The target is a response regulator from Myxococcota, possibly just one domain of it: MRILVVEDQDSIRKMIEALVQARGYSVTAVANGAKAIDVATTDPPKLVLLDLMLPGQYDGFEVCRRLRADPTTRSIPVIIISALDDPDSRAKATDAGANAYYTKPFSPIALLKEIERQVGAG

The starting binder is a nanobody: QVQLVESGGGLVQAGGSLRLSCAASGSSSRFIVAGWYRQAPGKQRELVAAITNEGDTMYADSVKGRFTLSRDNAKNTVYLQMNSLKPEDTAVYYCNVIDLTEYWGQGTQVTVSS

Folding the sequences together gives this model.
Amino acid sequence: MRILVVEDQDSIRKMIEALVQARGYSVTAVANGAKAIDVATTDPPKLVLLDLMLPGQYDGFEVCRRLRADPTTRSIPVIIISALDDPDSRAKATDAGANAYYTKPFSPIALLKEIERQVGAG
Amino acid sequence: QVQLVESGGGLVQAGGSLRLSCAASGSSSRFIVAGWYRQAPGKQRELVAAITNEGDTMYADSVKGRFTLSRDNAKNTVYLQMNSLKPEDTAVYYCNVIDLTEYWGQGTQVTVSS
Repeated sequence: MRILVVEDQDSIRKMIEALVQARGYSVTAVANGAKAIDVATTDPPKLVLLDLMLPGQYDGFEVCRRLRADPTTRSIPVIIISALDDPDSRAKATDAGANAYYTKPFSPIALLKEIERQVGAG
Repeated sequence: QVQLVESGGGLVQAGGSLRLSCAASGSSSRFIVAGWYRQAPGKQRELVAAITNEGDTMYADSVKGRFTLSRDNAKNTVYLQMNSLKPEDTAVYYCNVIDLTEYWGQGTQVTVSS
């Protein structure tokens, strides 16, 4: 099973990779929104971990909206992991179709439990 | 089975330092991610710091610059160096290890007096 991680900060990306690999998931990691959309469409992951603040053309809100618009990716669970903590950002993520929202720094245990819940592993 | 042994808690004056240790024993300990959480009375347990087996760290904003998490892979031990302690750091501190499953220590009390 493959998880797509969309995160441009190295230390956070490596923490997420370690967590999900410890539970037997394979990981594809990308650092920008355009690549995230391309990878998700070409090789649909089981779940997407998505930062809202991404460099380049598409921020995380737009990535999420585009995944929901495409039939091949529409049903893929999306967990937001972001430094943004305000109510407007949380509401905007929900409107874009996110399934869950975690602020940085996140609890490793809480994130793993949410991933497992979304994938249906328990 | 992994067993976690915590030590280093206690009473300390504000501005002081403590070093918490968490040693994993009882099996081959490839703790992929290890760290510390804390819980103050009436509050939810919160992350303090986490470290990967390769040394990548993540810290709660409230402790950045004051706490340092490190590991000794030969001893299967993680350390939390707590400097410039404040009364708001008073809590029970729990060691956590993530491998194929998760393990928790029993908790150690840290009390910071003014």

The site spans a target helix from Ser11 to Arg23, the Pro105–Ser107 loop, and a helix bearing Pro108, Ile109 and Lys113. The nanobody's CDR1 and CDR2 cover the first helix, its framework meets Ser107 through Ile109, and CDR3 reaches Ile109, Arg23 and Lys113. Numbering is sequential along each chain rather than by an antibody scheme. All structures and outcomes here are computational predictions, untested by experiment.

The first variant, p.Ala34Thr/p.Asp56Phe, is predicted to be advantageous and becomes the best design so far. Position 34 in CDR1 has no stable contact either way. In CDR2, Phe56 replaces aspartate against the target's Lys14, where a ring may suit the lysine's aliphatic stem. Nearby, the binder's Val33 gains target Pro108 and its Ile98 gains target Leu19. Neither mutation can be credited alone.

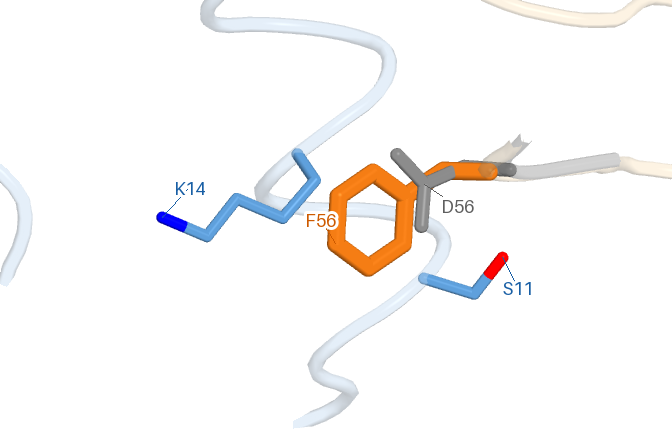
The p.Asp56Phe mutation near target Ser11 and Lys14, with the old side chain gray, the new one orange and target residues blue. These views use one predicted model apiece and draw its polar contacts as dashes; the text goes by what most predictions agree on, which may be fewer bonds.

With p.Phe56Asp/p.Glu102Asp, computed binding is essentially unchanged, and the pair is set aside. Asp56 still lies against target Lys14. In CDR3, the shorter Asp102 stays on target Ile109 but trades a salt bridge with Lys113 for one with Arg23. Opposing effects could be cancelling.

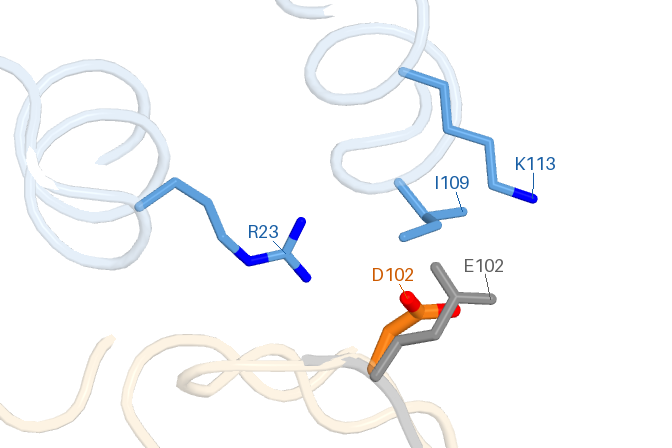
The p.Glu102Asp mutation with target Arg23, Ile109 and Lys113.

The variant p.Met58Gln/p.Thr101Leu is predicted to be neutral and is not kept. In CDR2, Met58 touches the target's Ile12, Met15, Pro105, Phe106 and Pro108. Glutamine retains only Pro105 and Phe106 but hydrogen-bonds to the Phe106 backbone, perhaps in compensation. Binder residue 101 merely grazes target Arg23 in either form.

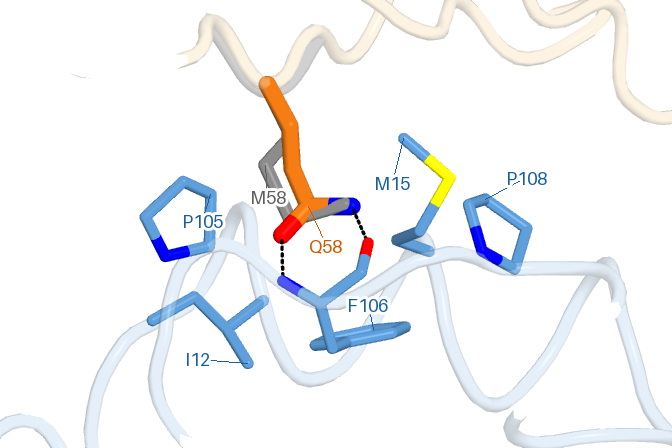
The p.Met58Gln mutation among target Ile12, Met15, Pro105, Phe106 and Pro108.

Predicted affinity holds level for p.Phe56Asn/p.Thr57Glu/p.Glu102Leu, so the best design so far stands. Asn56 keeps target Lys14, and position 57 remains peripheral. Leu102 gives up the salt bridge to target Lys113 but rests against Arg23 and Ile109, suggesting that nonpolar contact can substitute for charge in this setting.

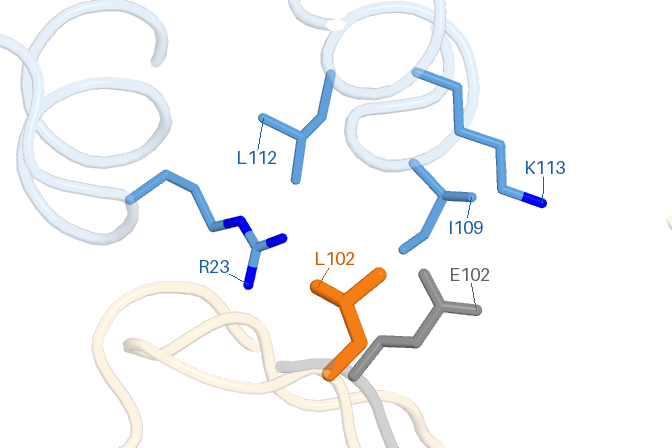
The p.Glu102Leu mutation beside target Arg23, Ile109, Leu112 and Lys113.

With p.Ile32Asn/p.Glu102Asp, the modelled interface improves, and both mutations are carried forward. Ile32 in CDR1 lay against target Ala18 and Ala22, whereas Asn32 has no steady partner. Asp102 again pairs with target Arg23 instead of Lys113. The binder's Phe31 also picks up target Gln21, and its Phe56 reaches Ser11. The benefit may come from this resettling, but it cannot be assigned to one mutation.

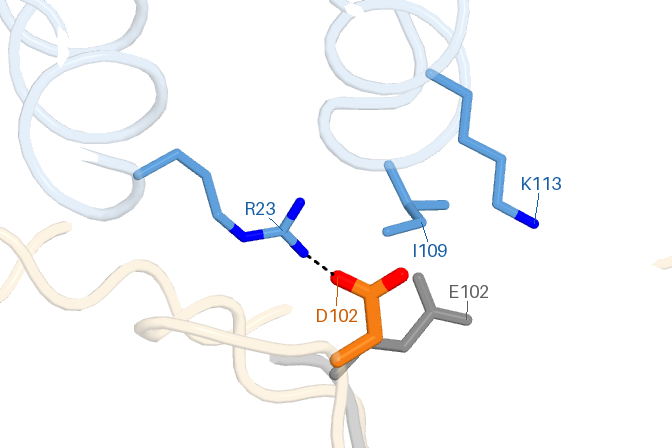
The p.Glu102Asp mutation shown against target Arg23, Ile109 and Lys113.

The pair p.Tyr59Asn/p.Ile98Lys is predicted to be severely damaging and is dropped. No reliable binding mode emerges. Tyr59 only brushed target Pro105, while Ile98 in CDR3 sat against Pro108, Ile109 and Leu112. A charge in that hydrophobic patch is the likelier cause, though Tyr59 might also support the nanobody's fold.

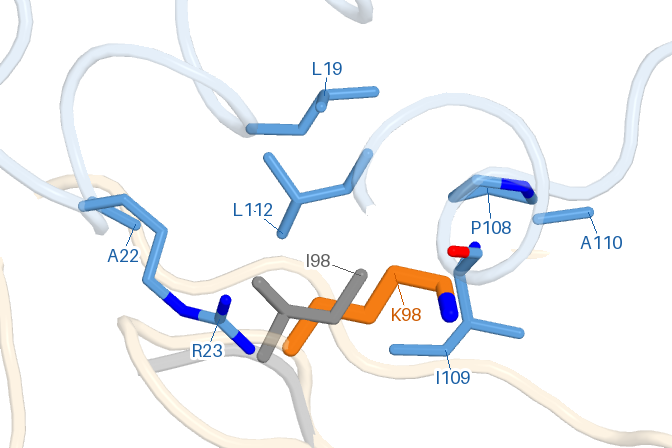
The p.Ile98Lys mutation, overlaid on the earlier design's pose, near target Leu19, Arg23, Pro108, Ile109 and Leu112.

Computed binding goes down with p.Phe31Ala/p.Phe56Tyr, which is also discarded. Tyr56 preserves the contacts with target Ser11 and Lys14, but Ala31 loses the hold that phenylalanine had on Gln21 and Ala22. The missing CDR1 ring is a plausible explanation, although a cost from the new hydroxyl is not excluded.

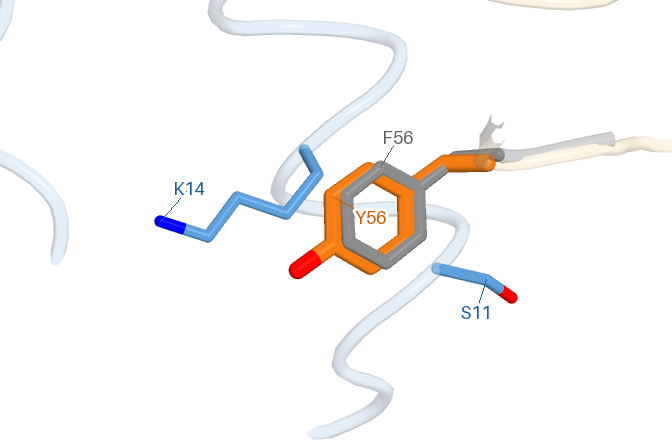
The p.Phe56Tyr mutation beside target Ser11 and Lys14.

On the current background, p.Met58Gln/p.Thr101Leu is again predicted to be neutral and is not adopted. Gln58 hydrogen-bonds to the target's Phe106 backbone and this time retains Met15, while losing Ile12 and Pro108. Leu101 stays at the margin. A flexible polar side chain apparently serves about as well as methionine.

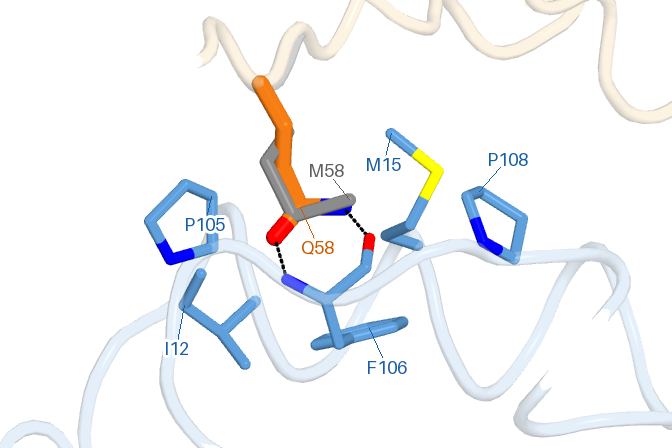
The p.Met58Gln mutation with target Ile12, Met15, Pro105, Phe106 and Pro108.

The variant p.Phe31Trp/p.Leu100Asn is predicted to be tolerated, without displacing the best design so far. Trp31 covers target Gln21 and Ala22 as phenylalanine did. Residue 100 in CDR3 binds target Arg23 through its backbone, which probably explains why a polar side chain can replace leucine.

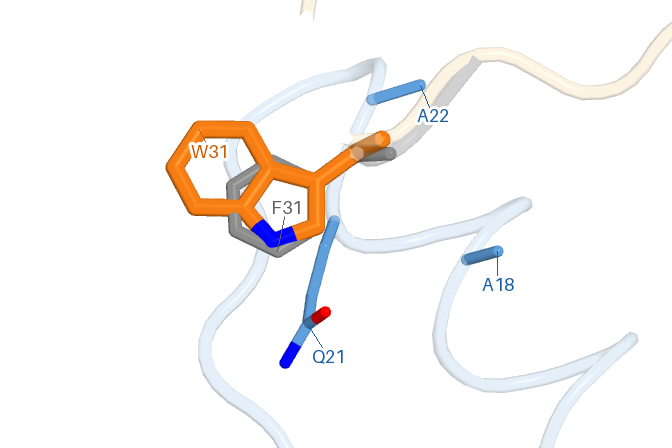
The p.Phe31Trp mutation near target Ala18, Gln21 and Ala22.

Predicted affinity is far lower for p.Phe31Leu/p.Phe56Arg/p.Asn96Arg, and it is rejected. The nanobody adopts a different pose. Leu31 loses target Gln21 and Ala22, and Arg56 leaves Ser11 and Lys14 to hydrogen-bond with the backbone of target Leu54 and Gly56. Arg96, replacing an asparagine that skimmed target Ile109, pairs with Asp85. The original site, bordered by basic residues, may be inhospitable to added arginines.

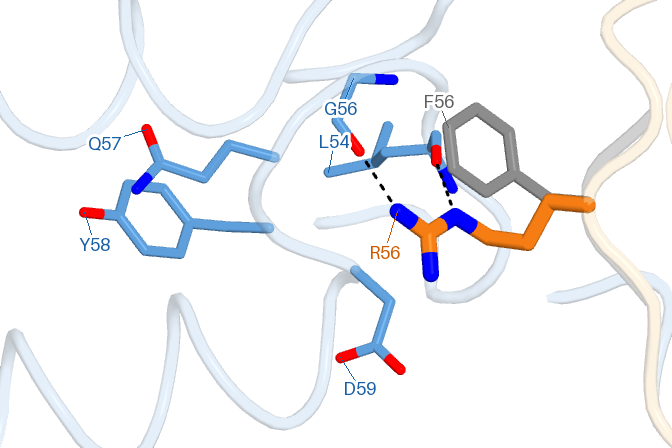
The p.Phe56Arg mutation, with the earlier binder overlaid on the variant's pose, near target Leu54, Gly56, Gln57, Tyr58 and Asp59.

The CDR3 variant p.Asp99Gly/p.Leu100Gln/p.Thr101Leu is predicted to be beneficial and becomes the best design so far. Residues 99 and 100 keep their backbone hydrogen bonds to target Arg23, and Leu101 remains marginal. In CDR1, Asn32 now hydrogen-bonds to the target's Ala18 backbone and touches Ala22, while Phe31 releases Gln21. Glycine may let the loop settle more comfortably, but its contribution is not isolated.

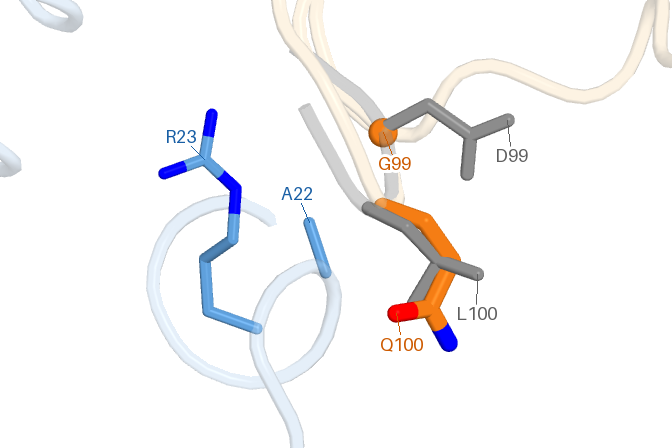
The p.Asp99Gly/p.Leu100Gln mutations beside target Ala22 and Arg23.

With p.Ile51Arg/p.Asp102Ser, computed binding falls sharply and the pair is abandoned. The complex can no longer be placed with confidence. In the best design so far, Asp102 bridges target Arg23 and Lys113, and serine removes that charge. Ile51 in CDR2 hardly meets target Met15, so arginine there might instead disturb the nanobody's own packing.

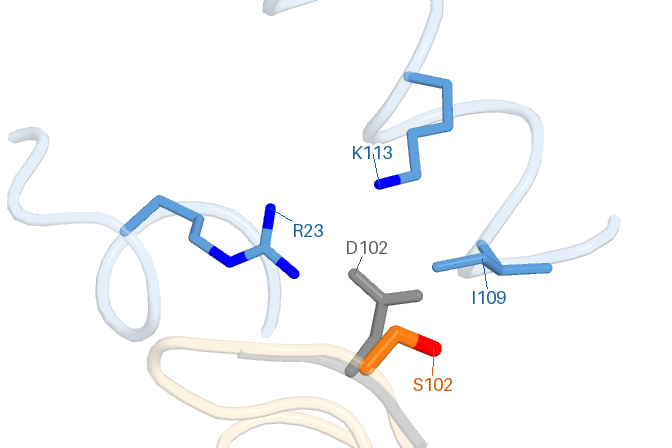
The p.Asp102Ser mutation, overlaid on the earlier design's pose, with target Arg23, Ile109 and Lys113.

The modelled interface deteriorates markedly with p.Asn32Val/p.Gly99Asp/p.Gln100Gly, and none is kept. Val32 touches target Ala18 and Ala22 but lacks asparagine's hydrogen bond. Gly100 still binds target Arg23, whereas Asp99 does not, and the binder's Asp102 loses target Lys113. Since Asp99 bound Arg23 in earlier designs, the combination probably matters more than aspartate itself.

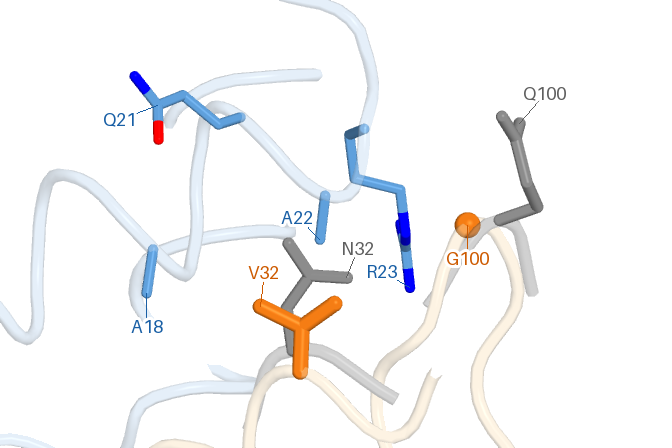
The p.Asn32Val/p.Gln100Gly mutations near target Ala18, Gln21, Ala22 and Arg23.

Predicted affinity scarcely moves with p.Val33Ile/p.Leu101Phe, leaving the best design so far in place. Ile33 meets the same target residues as valine: Met15, Ala18, Leu19 and Pro108. The patch seems to accept an extra carbon without rewarding it, and Phe101 only skims target Arg23.

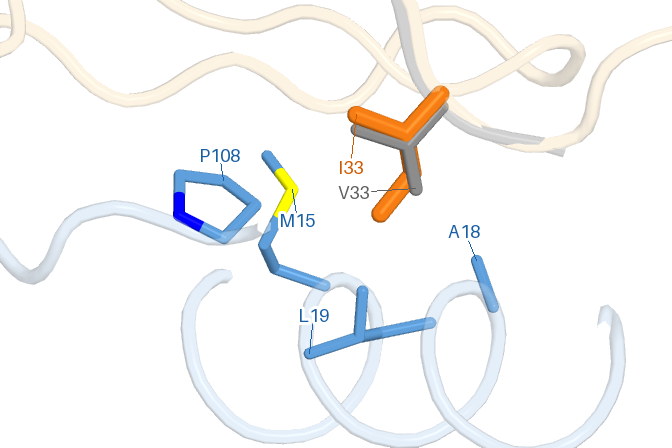
The p.Val33Ile mutation among target Met15, Ala18, Leu19 and Pro108.

The pair p.Met58Tyr/p.Gly99Ser is predicted to be strongly deleterious and is dropped. Ser99 keeps the backbone bond to target Arg23. Tyr58 hydrogen-bonds to the target's Phe106 backbone but loses Met15 and Pro108, and framework Tyr37 and Leu47 both lose target Ser107. The rigid ring may be pushing the nanobody out of register.

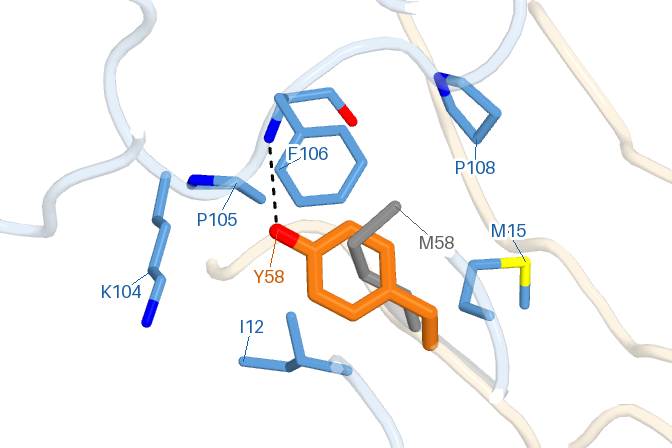
The p.Met58Tyr mutation with target Ile12, Met15, Lys104, Pro105, Phe106 and Pro108.

For p.Met58Phe/p.Gly99Ser, computed binding goes down, and it too is discarded. Phe58 keeps methionine's partners except target Pro108, and Ser99 still binds target Arg23. The loss is smaller than with tyrosine, so the hydroxyl appears to add a penalty. The remainder could come from the ring or from Ser99.

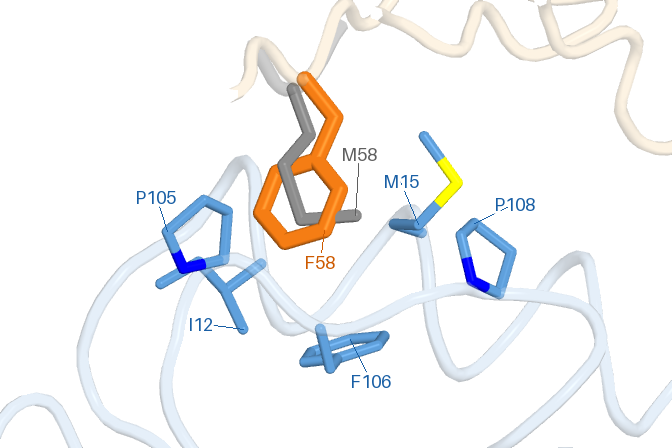
The p.Met58Phe mutation among target Ile12, Met15, Pro105, Phe106 and Pro108.

The variant p.Ile51Leu/p.Leu101Asn is predicted to be neutral and is not retained. Before and after, binder residue 51 only brushes target Met15 and residue 101 only brushes Arg23, consistent with the lack of effect.

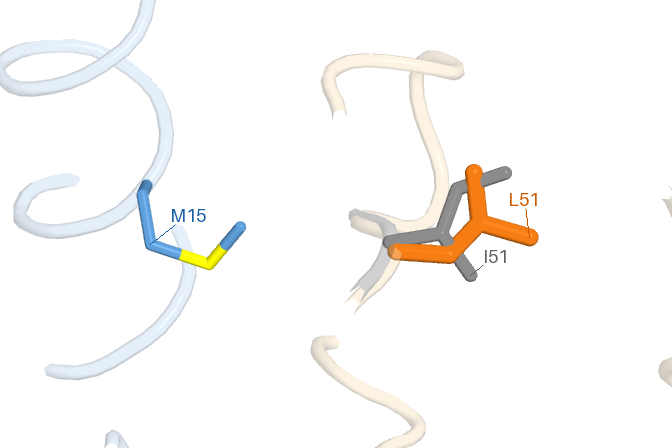
The p.Ile51Leu mutation beside target Met15.

Predicted affinity is much lower with p.Ile98Leu/p.Asp102Leu, which is rejected. No dependable pose is found. Ile98 fitted against target Leu19, Pro108 and Ile109, while Asp102 paired with Arg23 and Lys113. Leu102 was tolerated earlier, so either isoleucine's shape matters at 98 or the remodelled loop now depends on the aspartate.

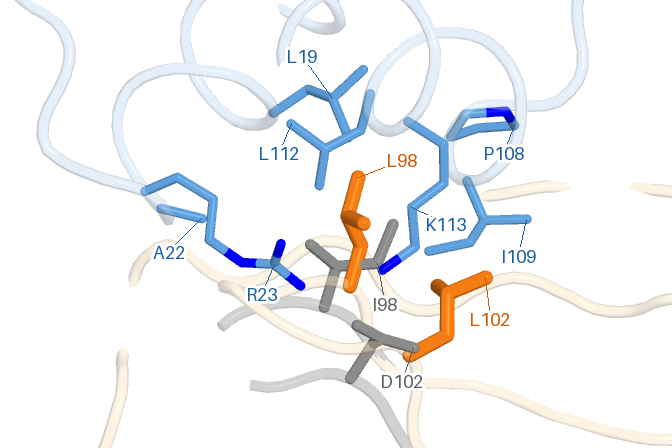
The p.Ile98Leu/p.Asp102Leu mutations, overlaid on the earlier design's pose, near target Leu19, Arg23, Pro108, Ile109 and Lys113.

The best design overall carries p.Ile32Asn/p.Ala34Thr/p.Asp56Phe/p.Asp99Gly/p.Leu100Gln/p.Thr101Leu/p.Glu102Asp. Its interface is modelled with confidence, and its predicted binding is far better than at the start: QVQLVESGGGLVQAGGSLRLSCAASGSSSRFNVTGWYRQAPGKQRELVAAITNEGFTMYADSVKGRFTLSRDNAKNTVYLQMNSLKPEDTAVYYCNVIGQLDYWGQGTQVTVSS

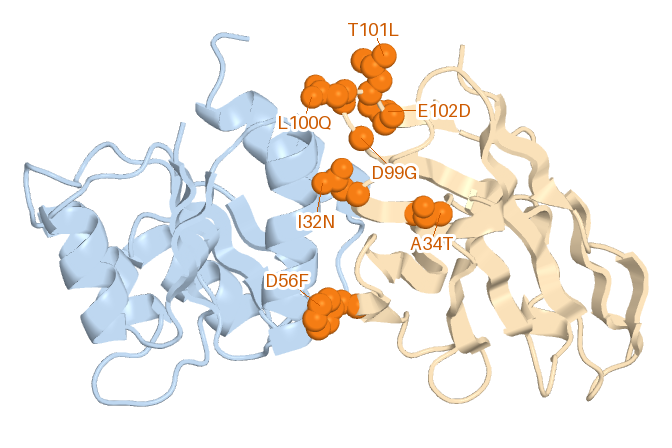
The whole final complex, with the target pale blue, the binder pale orange and side chains that differ from the start as orange spheres.

The predictions favor a binder that covers the target's hydrophobic Met15, Leu19, Pro108 and Ile109 with aliphatic side chains: valine or isoleucine at 33, isoleucine at 98, and methionine at 58, where glutamine is also tolerated. Framework Tyr37, Leu47 and Trp104, never varied, complete the contact with target Ser107 through Ile109. At the rim, the favored combination has Asn32 bonding to the target's Ala18 backbone, Phe56 against Ser11 and Lys14, and an aromatic residue at 31. In CDR3, it has Gly99 and residue 100 presenting their backbone to target Arg23, and Asp102 between Arg23 and Lys113. Position 101 is permissive. The changes to avoid, all seen only in combinations, are positive charges at 51, 56, 96 or 98, rings at 58, replacing Ile98 or Gly99, and removing the acid at 102 once it bridges the two basic residues.